# Editing a minibinder against archaeal ribosomal protein uL23

The target was the large ribosomal subunit protein uL23 from Archaea.

Target sequence: MDPTEVIIRPVSSESALDRLERENKLTFIVSSKANKQIIKEAFEKLYGVKVKSVNTCITTSGEKKAIIRLEKEYSASELATKIGLL

Starting binder: SRLEREIRELIRESRRLIREIEELQKEPLSPLGKAFARNAIRTTRRLIRRIESGEAKDLRRNIRLLKLLIRAMRLTIQYLREDIEEQRRRGGQ

Predicted starting complex, target first:
Amino acid sequence: MDPTEVIIRPVSSESALDRLERENKLTFIVSSKANKQIIKEAFEKLYGVKVKSVNTCITTSGEKKAIIRLEKEYSASELATKIGLL
Amino acid sequence: SRLEREIRELIRESRRLIREIEELQKEPLSPLGKAFARNAIRTTRRLIRRIESGEAKDLRRNIRLLKLLIRAMRLTIQYLREDIEEQRRRGGQ
């Protein structure tokens, strides 16, 4: 699956920004067809980082949301700034 | 309270940084630099508005997020200055 088809758009809600700051996590809407491993691989390929873990849930609008934790040698806040999320 | 005072100080600094980005927007920027400037201002103003309207009620979270956005704006300013130099070199002064 093409990484750009898996990783759809960022979520910049206050809770997402708080997780970014406190837990080194980024939050994205992702393809409903993608499992955690597919999301991890797509994210790593797209942004050149290493992902420690992925958690997913379904939003109230029916979209799949991924909370993506980076390995400690990568800063989620720096990545977010670099990609224009902040 | 002490937290509310700190929030007011962080909002003041945030607004100062927004004004600095707005000054840099008057210079030649790449399409990417233009997007970074707009997004930094928009995201920071959104948080400030929610704090001042009373919608963002968690004072400690407000402080953490304001500090995060201040750090992000400082990096954005650094990027924009470099972008302006690059655009001037390409197009002449």

Every structure and outcome here came from a prediction model, and nothing was measured in a laboratory.

## 1. Candidate L47R

Leu47, in the binder's second helix, rested against the target's Glu14. With arginine there, computed binding went down. The model could not place this candidate reliably. Opposite charges looked attractive, but the binder's Arg50 already paired with Glu14, and leucine's nonpolar contact may have been more useful.

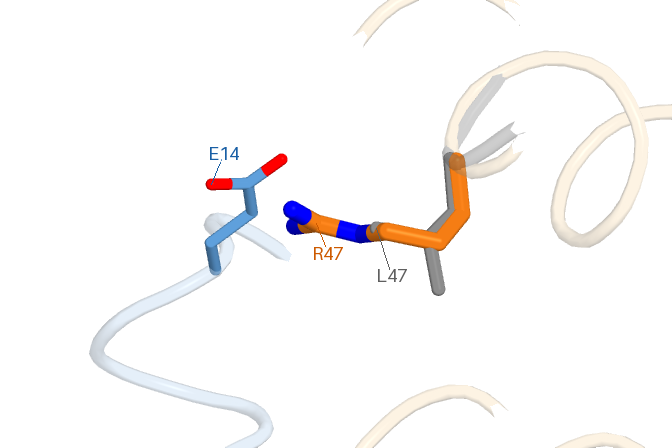
L47R overlaid on the earlier pose near Glu14, with the old side chain gray, the new one orange and target residues blue. In every panel, a dashed line is a polar contact in that particular model; the text counts only contacts that most of the models share.

## 2. Candidate R46K, L47Y, R50Y, L65F

In the second helix, Arg46 grazed the target's Ser12, Leu47 met Glu14, and Arg50 formed a salt bridge with Glu14. Leu65, in the third helix, lay against the target's Glu14, Leu17 and Asp18.

Together these edits were predicted to impair binding, and no dependable pose emerged. Losing the salt bridge or crowding the site with aromatic rings could explain this.

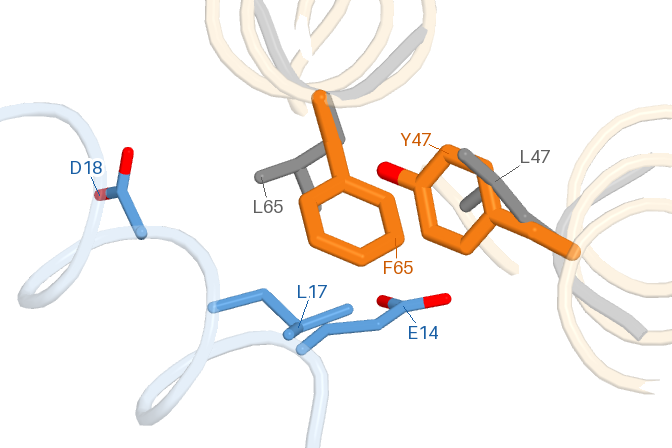
L65F and L47Y overlaid on the earlier pose beside the target's Glu14, Leu17 and Asp18.

## 3. Candidate N39T, R46L, R64F, L75Y

The binder's Asn39 hydrogen-bonded to the target backbone at Gly84, Leu85 and Leu86, while Arg46 brushed Ser12. Arg64 paired with the target's Asp18 and lay against Glu21 and the like-charged Arg22. Leu75 touched the target's Thr81.

Predicted affinity decreased, and the placement became uncertain. Giving up the asparagine amide and the Arg64 charge was a plausible cause, though no edit was isolated.

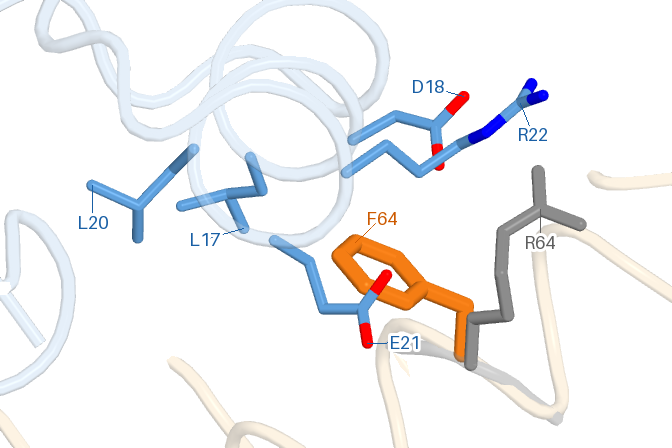
R64F overlaid on the earlier pose near the target's Asp18, Glu21 and Arg22.

## 4. Candidate F36Q

Phe36, in the second helix, leaned on the target's Ile83 and Gly84. Glutamine made predicted binding much stronger, and this candidate became the incumbent.

Gln36 hydrogen-bonded to the backbone of the target's Lys82. The binder's Ala40 also gained a backbone-to-backbone bond with Leu86, and Tyr79 settled against Thr81 and Lys82. Helix ends, like the target's here, expose backbone carbonyls, which probably suited an amide better than a phenyl ring.

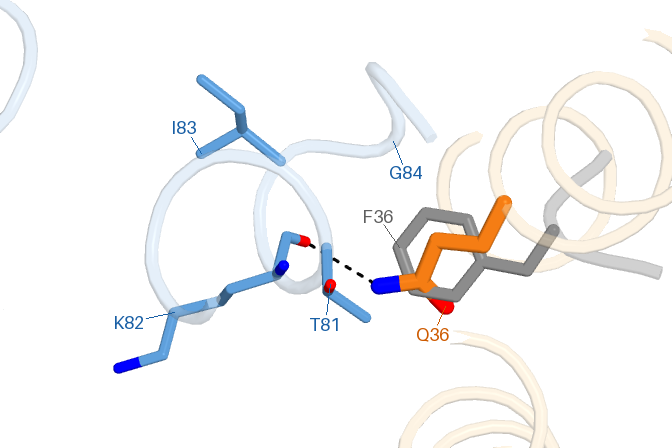
F36Q beside the target's Thr81, Lys82, Ile83 and Gly84.

## 5. Candidate A40M, T43R, R64N, L75R

The binder's Ala40 held that backbone bond, and Thr43 lightly touched the target's Ser12, Leu17, Leu85 and Leu86. Arg64 formed salt bridges with Asp18 and Glu21, and Leu75 met Thr81.

Computed binding went down sharply from the incumbent's, leaving no trustworthy pose. Long side chains may have crowded the target's leucines, and asparagine could not supply arginine's charge.

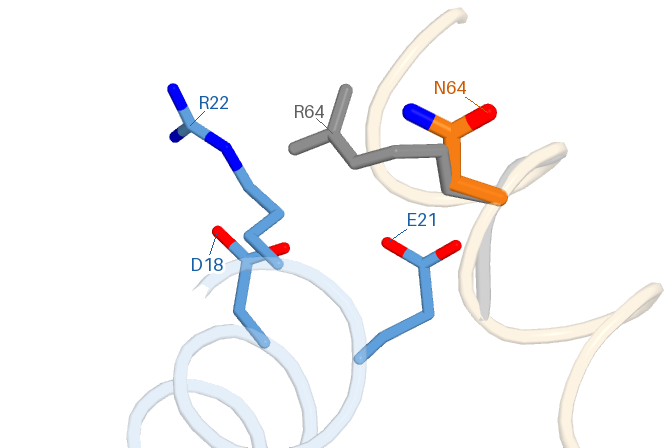
R64N overlaid on the earlier pose near the target's Asp18, Glu21 and Arg22.

## 6. Candidate A56R

Ala56, in a binder loop, just reached the target's Glu14. The arginine candidate was inferior by the score.

Arg56 found no lasting partner, while the binder's Arg61 lost its packing against Asp18 and Leu65 lost Glu14. The longer side chain may have disturbed its neighbors' fit.

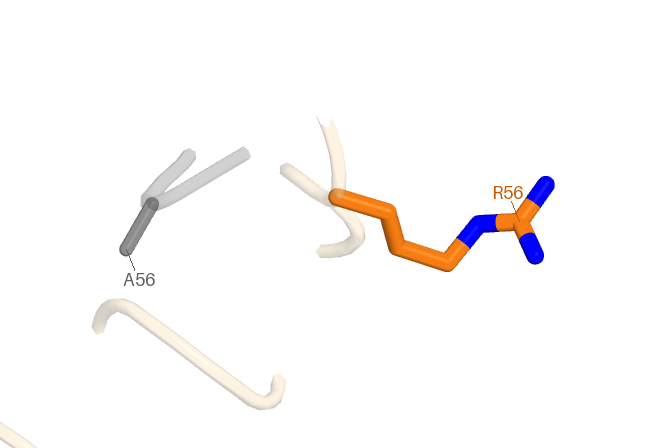
A56R with the old binder overlaid on the new pose and no target residue near enough to draw.

## 7. Candidate A35R

Ala35, in the second helix, made only glancing contact with the target's Gly84. Predicted affinity increased with arginine, giving a new incumbent.

Arg35 hydrogen-bonded to the backbone of Ile83 and lay against Gly84. The binder's Arg71 gained a salt bridge with Glu21, although Ala72 left Leu86. As at position 36, a long hydrogen-bond donor seemed to suit the end of the target's helix.

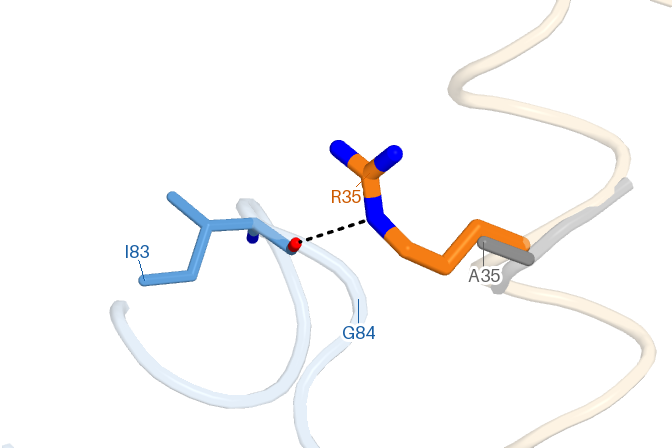
A35R beside the target's Ile83 and Gly84.

## 8. Candidate L3K

Leu3, in the first helix, had no regular contact with the target. With lysine, computed binding stayed about level, and the incumbent remained. Lys3 also stayed clear of the target, which likely explained the indifference.

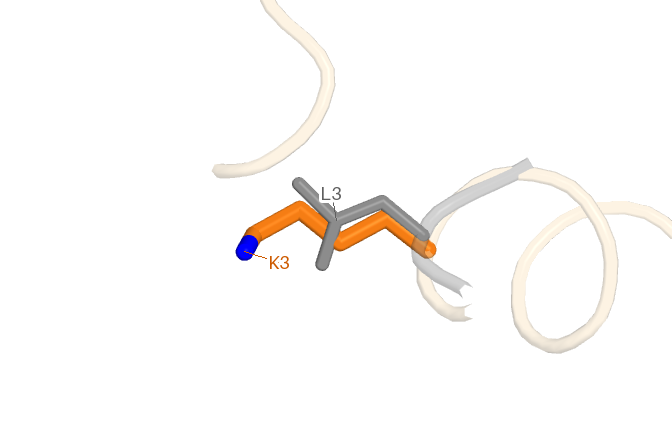
L3K, with no target residue near enough to draw.

## 9. Candidate N39D

The incumbent's Asn39 hydrogen-bonded to the backbone of the target's Gly84 and touched Leu86. Aspartate made predicted binding far weaker.

Asp39 still touched Gly84, but the hydrogen bond was gone. The binder's Leu68 and Ala72 gained contact with Leu20 and Leu86 respectively, while Arg64 lost its packing on Glu21. Aspartate has nearly asparagine's shape but normally cannot donate a side-chain hydrogen bond, and its charge may have clashed with the target's backbone oxygens.

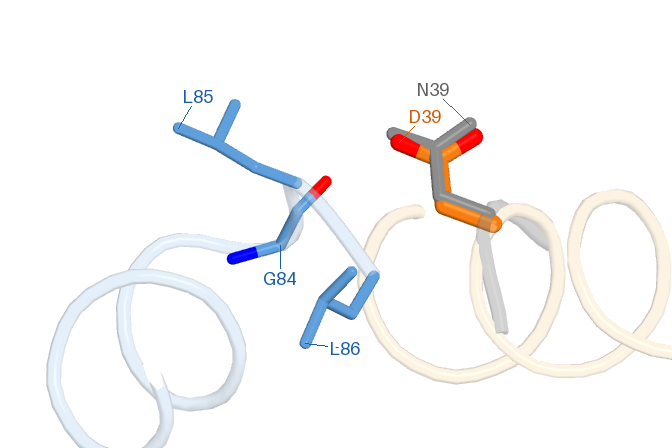
N39D beside the target's Gly84, Leu85 and Leu86.

## 10. Candidate L68K

Leu68, in the third helix, sat against the target's Glu21. Lysine was predicted to impair binding severely, and the model settled on no reliable arrangement. As at position 47, a neighboring glutamate did not ensure a home for a positive charge. Leucine probably supplied needed nonpolar packing.

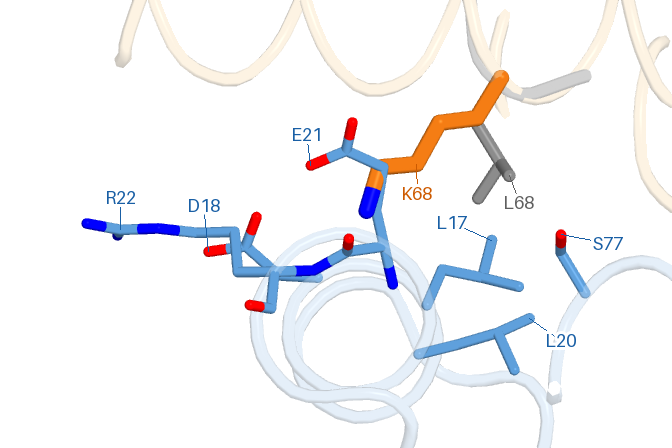
L68K overlaid on the earlier pose near the target's Leu17, Leu20 and Glu21.

## 11. Candidate E27G, T43V, L59P, L65V

The binder's Glu27, in a loop, and Leu59, in the third helix, had no steady partners on the target. Thr43 skimmed the target's Leu17 and Leu86, and Leu65 contacted Glu14, Leu17 and Asp18.

Computed binding went up, and the new incumbent carried all these edits forward.

Gly27 and Pro59 stayed off the target. Val43 met Ser12, and Val65 kept Leu17 and Asp18. The binder's Ala56, Leu68 and Ala72 gained packing on Glu14, Leu20 and Leu86 respectively. Lost were the backbone bond from Ala40 to Leu86, Arg61's bond to the Glu14 backbone, and Arg64's packing on Glu21. Compact valines may have let the helices seat better, but no single edit could take the credit.

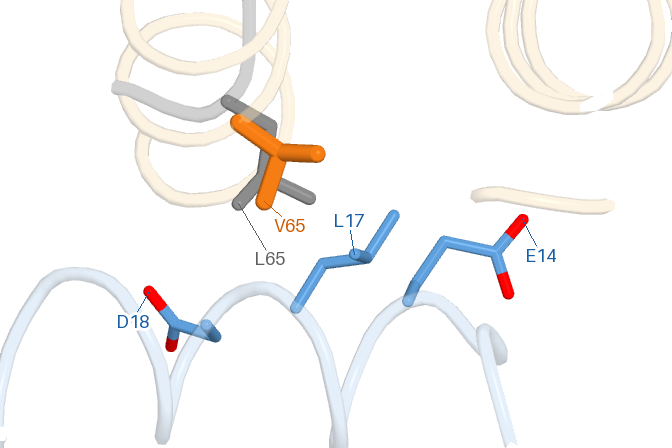
L65V beside the target's Glu14, Leu17 and Asp18.

## 12. Candidate V43R, R64Y, V65Q, L75H

The binder's Val43 touched the target's Ser12, Arg64 paired with Asp18 beside Arg22, Val65 met Leu17 and Asp18, and Leu75 met Thr81.

This candidate was far inferior by the score, and its pose was unresolved. It traded nonpolar side chains for polar ones and removed a salt bridge, and either change could have mattered.

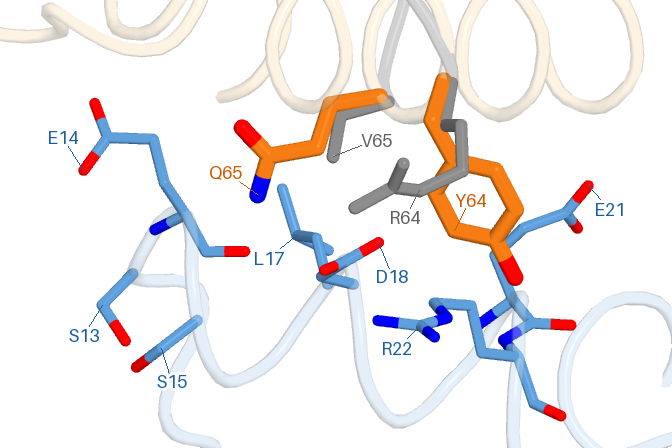
R64Y and V65Q overlaid on the earlier pose near the target's Glu14, Leu17, Asp18, Glu21 and Arg22.

## 13. Candidate V65H

Val65 of the incumbent lay against the target's Leu17 and Asp18. With histidine, predicted affinity decreased.

His65 kept those contacts and added a hydrogen bond to Asp18, and the binder's Arg64 gained a salt bridge with Glu21. Along the second helix, however, Arg35, Val43 and Leu47 lost their packing on Gly84, Ser12 and Glu14 respectively. The larger ring may have shifted the binder, costing more than the new bonds returned.

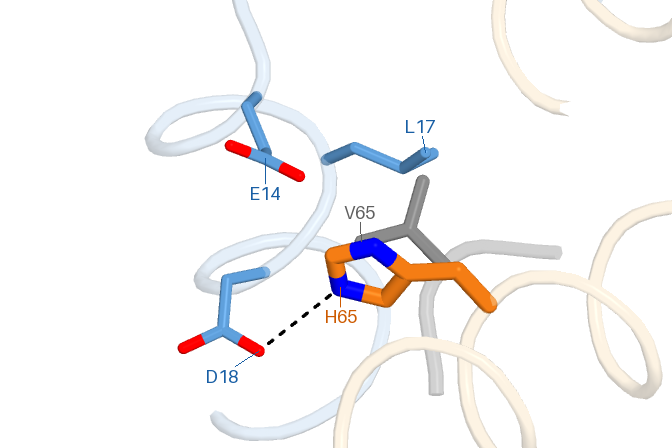
V65H beside the target's Glu14, Leu17 and Asp18.

## 14. Candidate R61N

Arg61, early in the third helix, lay across the target's Glu14 and Asp18. Asparagine sent computed binding steeply down, with no convincing pose. A short, neutral side chain probably lacked both the reach and the charge for this acidic patch.

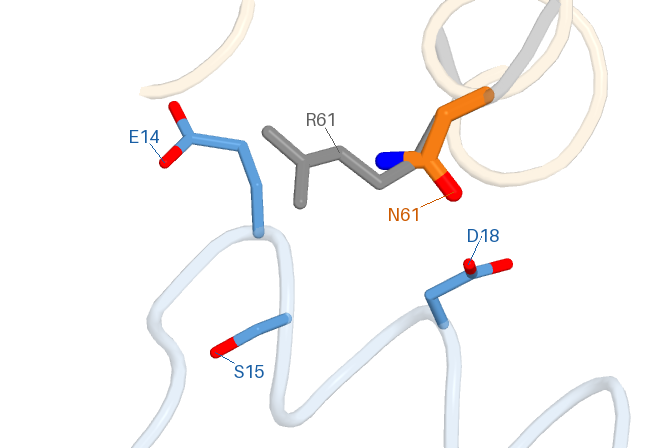
R61N overlaid on the earlier pose near the target's Glu14, Ser15 and Asp18.

## 15. Candidate K26R, L32E, A40L, R46H

Lys26, in the first helix, had no steady target contact. In the second helix, Leu32 touched the target's Ile83, Ala40 grazed Leu86, and Arg46 hydrogen-bonded to the Ser12 backbone.

Predicted binding was much weaker. Leu40 packed against Leu86 and bonded to its backbone, but Arg26, Glu32 and His46 held no lasting contacts. The binder also lost Gln36's bond to Lys82, Arg35's packing on Gly84 and Ala72's on Leu86. The second helix seemed to have loosened, though the responsible edit could not be identified.

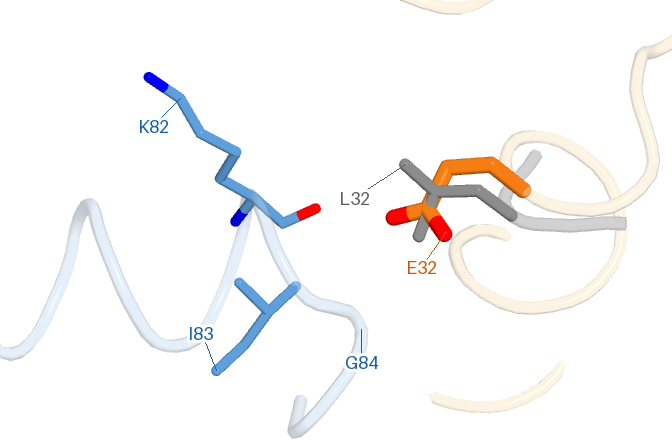
L32E beside the target's Lys82, Ile83 and Gly84.

## 16. Candidate T76L

Thr76, in the third helix, lightly touched the target's Thr81 and Leu86. Leucine was predicted to impair binding.

Leu76 only brushed Thr81. The binder's Ala40 regained its backbone bond with Leu86, but Arg35 lost its packing on Gly84, Arg46 its bond to Ser12, and Ala72 its contact with Leu86. The added bulk may have displaced the binder without adding useful packing.

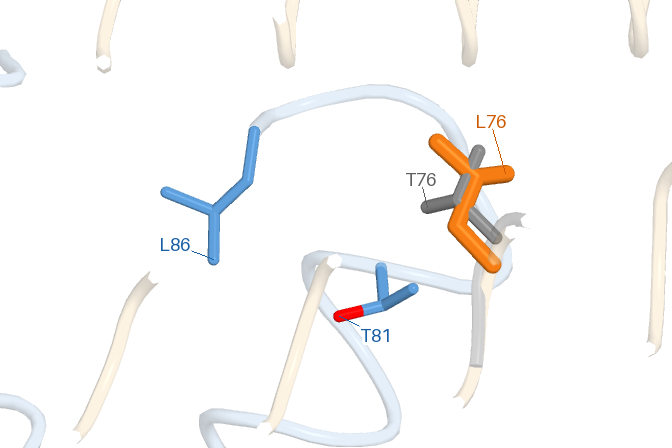
T76L beside the target's Thr81 and Leu86.

## What the predictions favored

The best design was candidate 11, carrying E27G, A35R, F36Q, T43V, L59P and L65V. Its predicted binding was far stronger than the starting binder's, and its interface was modelled with confidence.

Final binder: SRLEREIRELIRESRRLIREIEELQKGPLSPLGKRQARNAIRVTRRLIRRIESGEAKDPRRNIRVLKLLIRAMRLTIQYLREDIEEQRRRGGQ

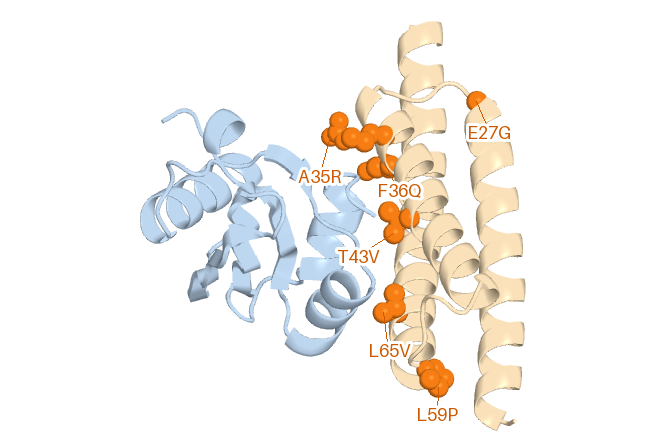
The final complex, with the target pale blue, the binder pale orange and side chains that differ from the start as orange spheres.

Along the target's backbone from Lys82 to Gly84, the predictions favored hydrogen-bond donors: the binder's Arg35, Gln36 and Asn39. Arg46 served similarly at Ser12. Facing the acidic Glu14, Asp18 and Glu21, they favored keeping the binder's arginines at 50, 61, 64 and 71, although only Arg61 was tested alone.

Among these polar contacts, the predictions favored modest nonpolar side chains, notably the binder's Leu47 against Glu14, Val65 against Leu17 and Asp18, and Leu68 against Leu17, Leu20 and Glu21. Leu32, Val43, Ala56, Ala72, Leu75 and Tyr79 completed the packing.

They disfavored an acid at binder position 39, a phenyl ring at 36, a short neutral residue at 61, and larger replacements at 56, 65 and 76. They also disfavored positive charges at 47, 56 and 68, however inviting the target's nearby glutamates looked.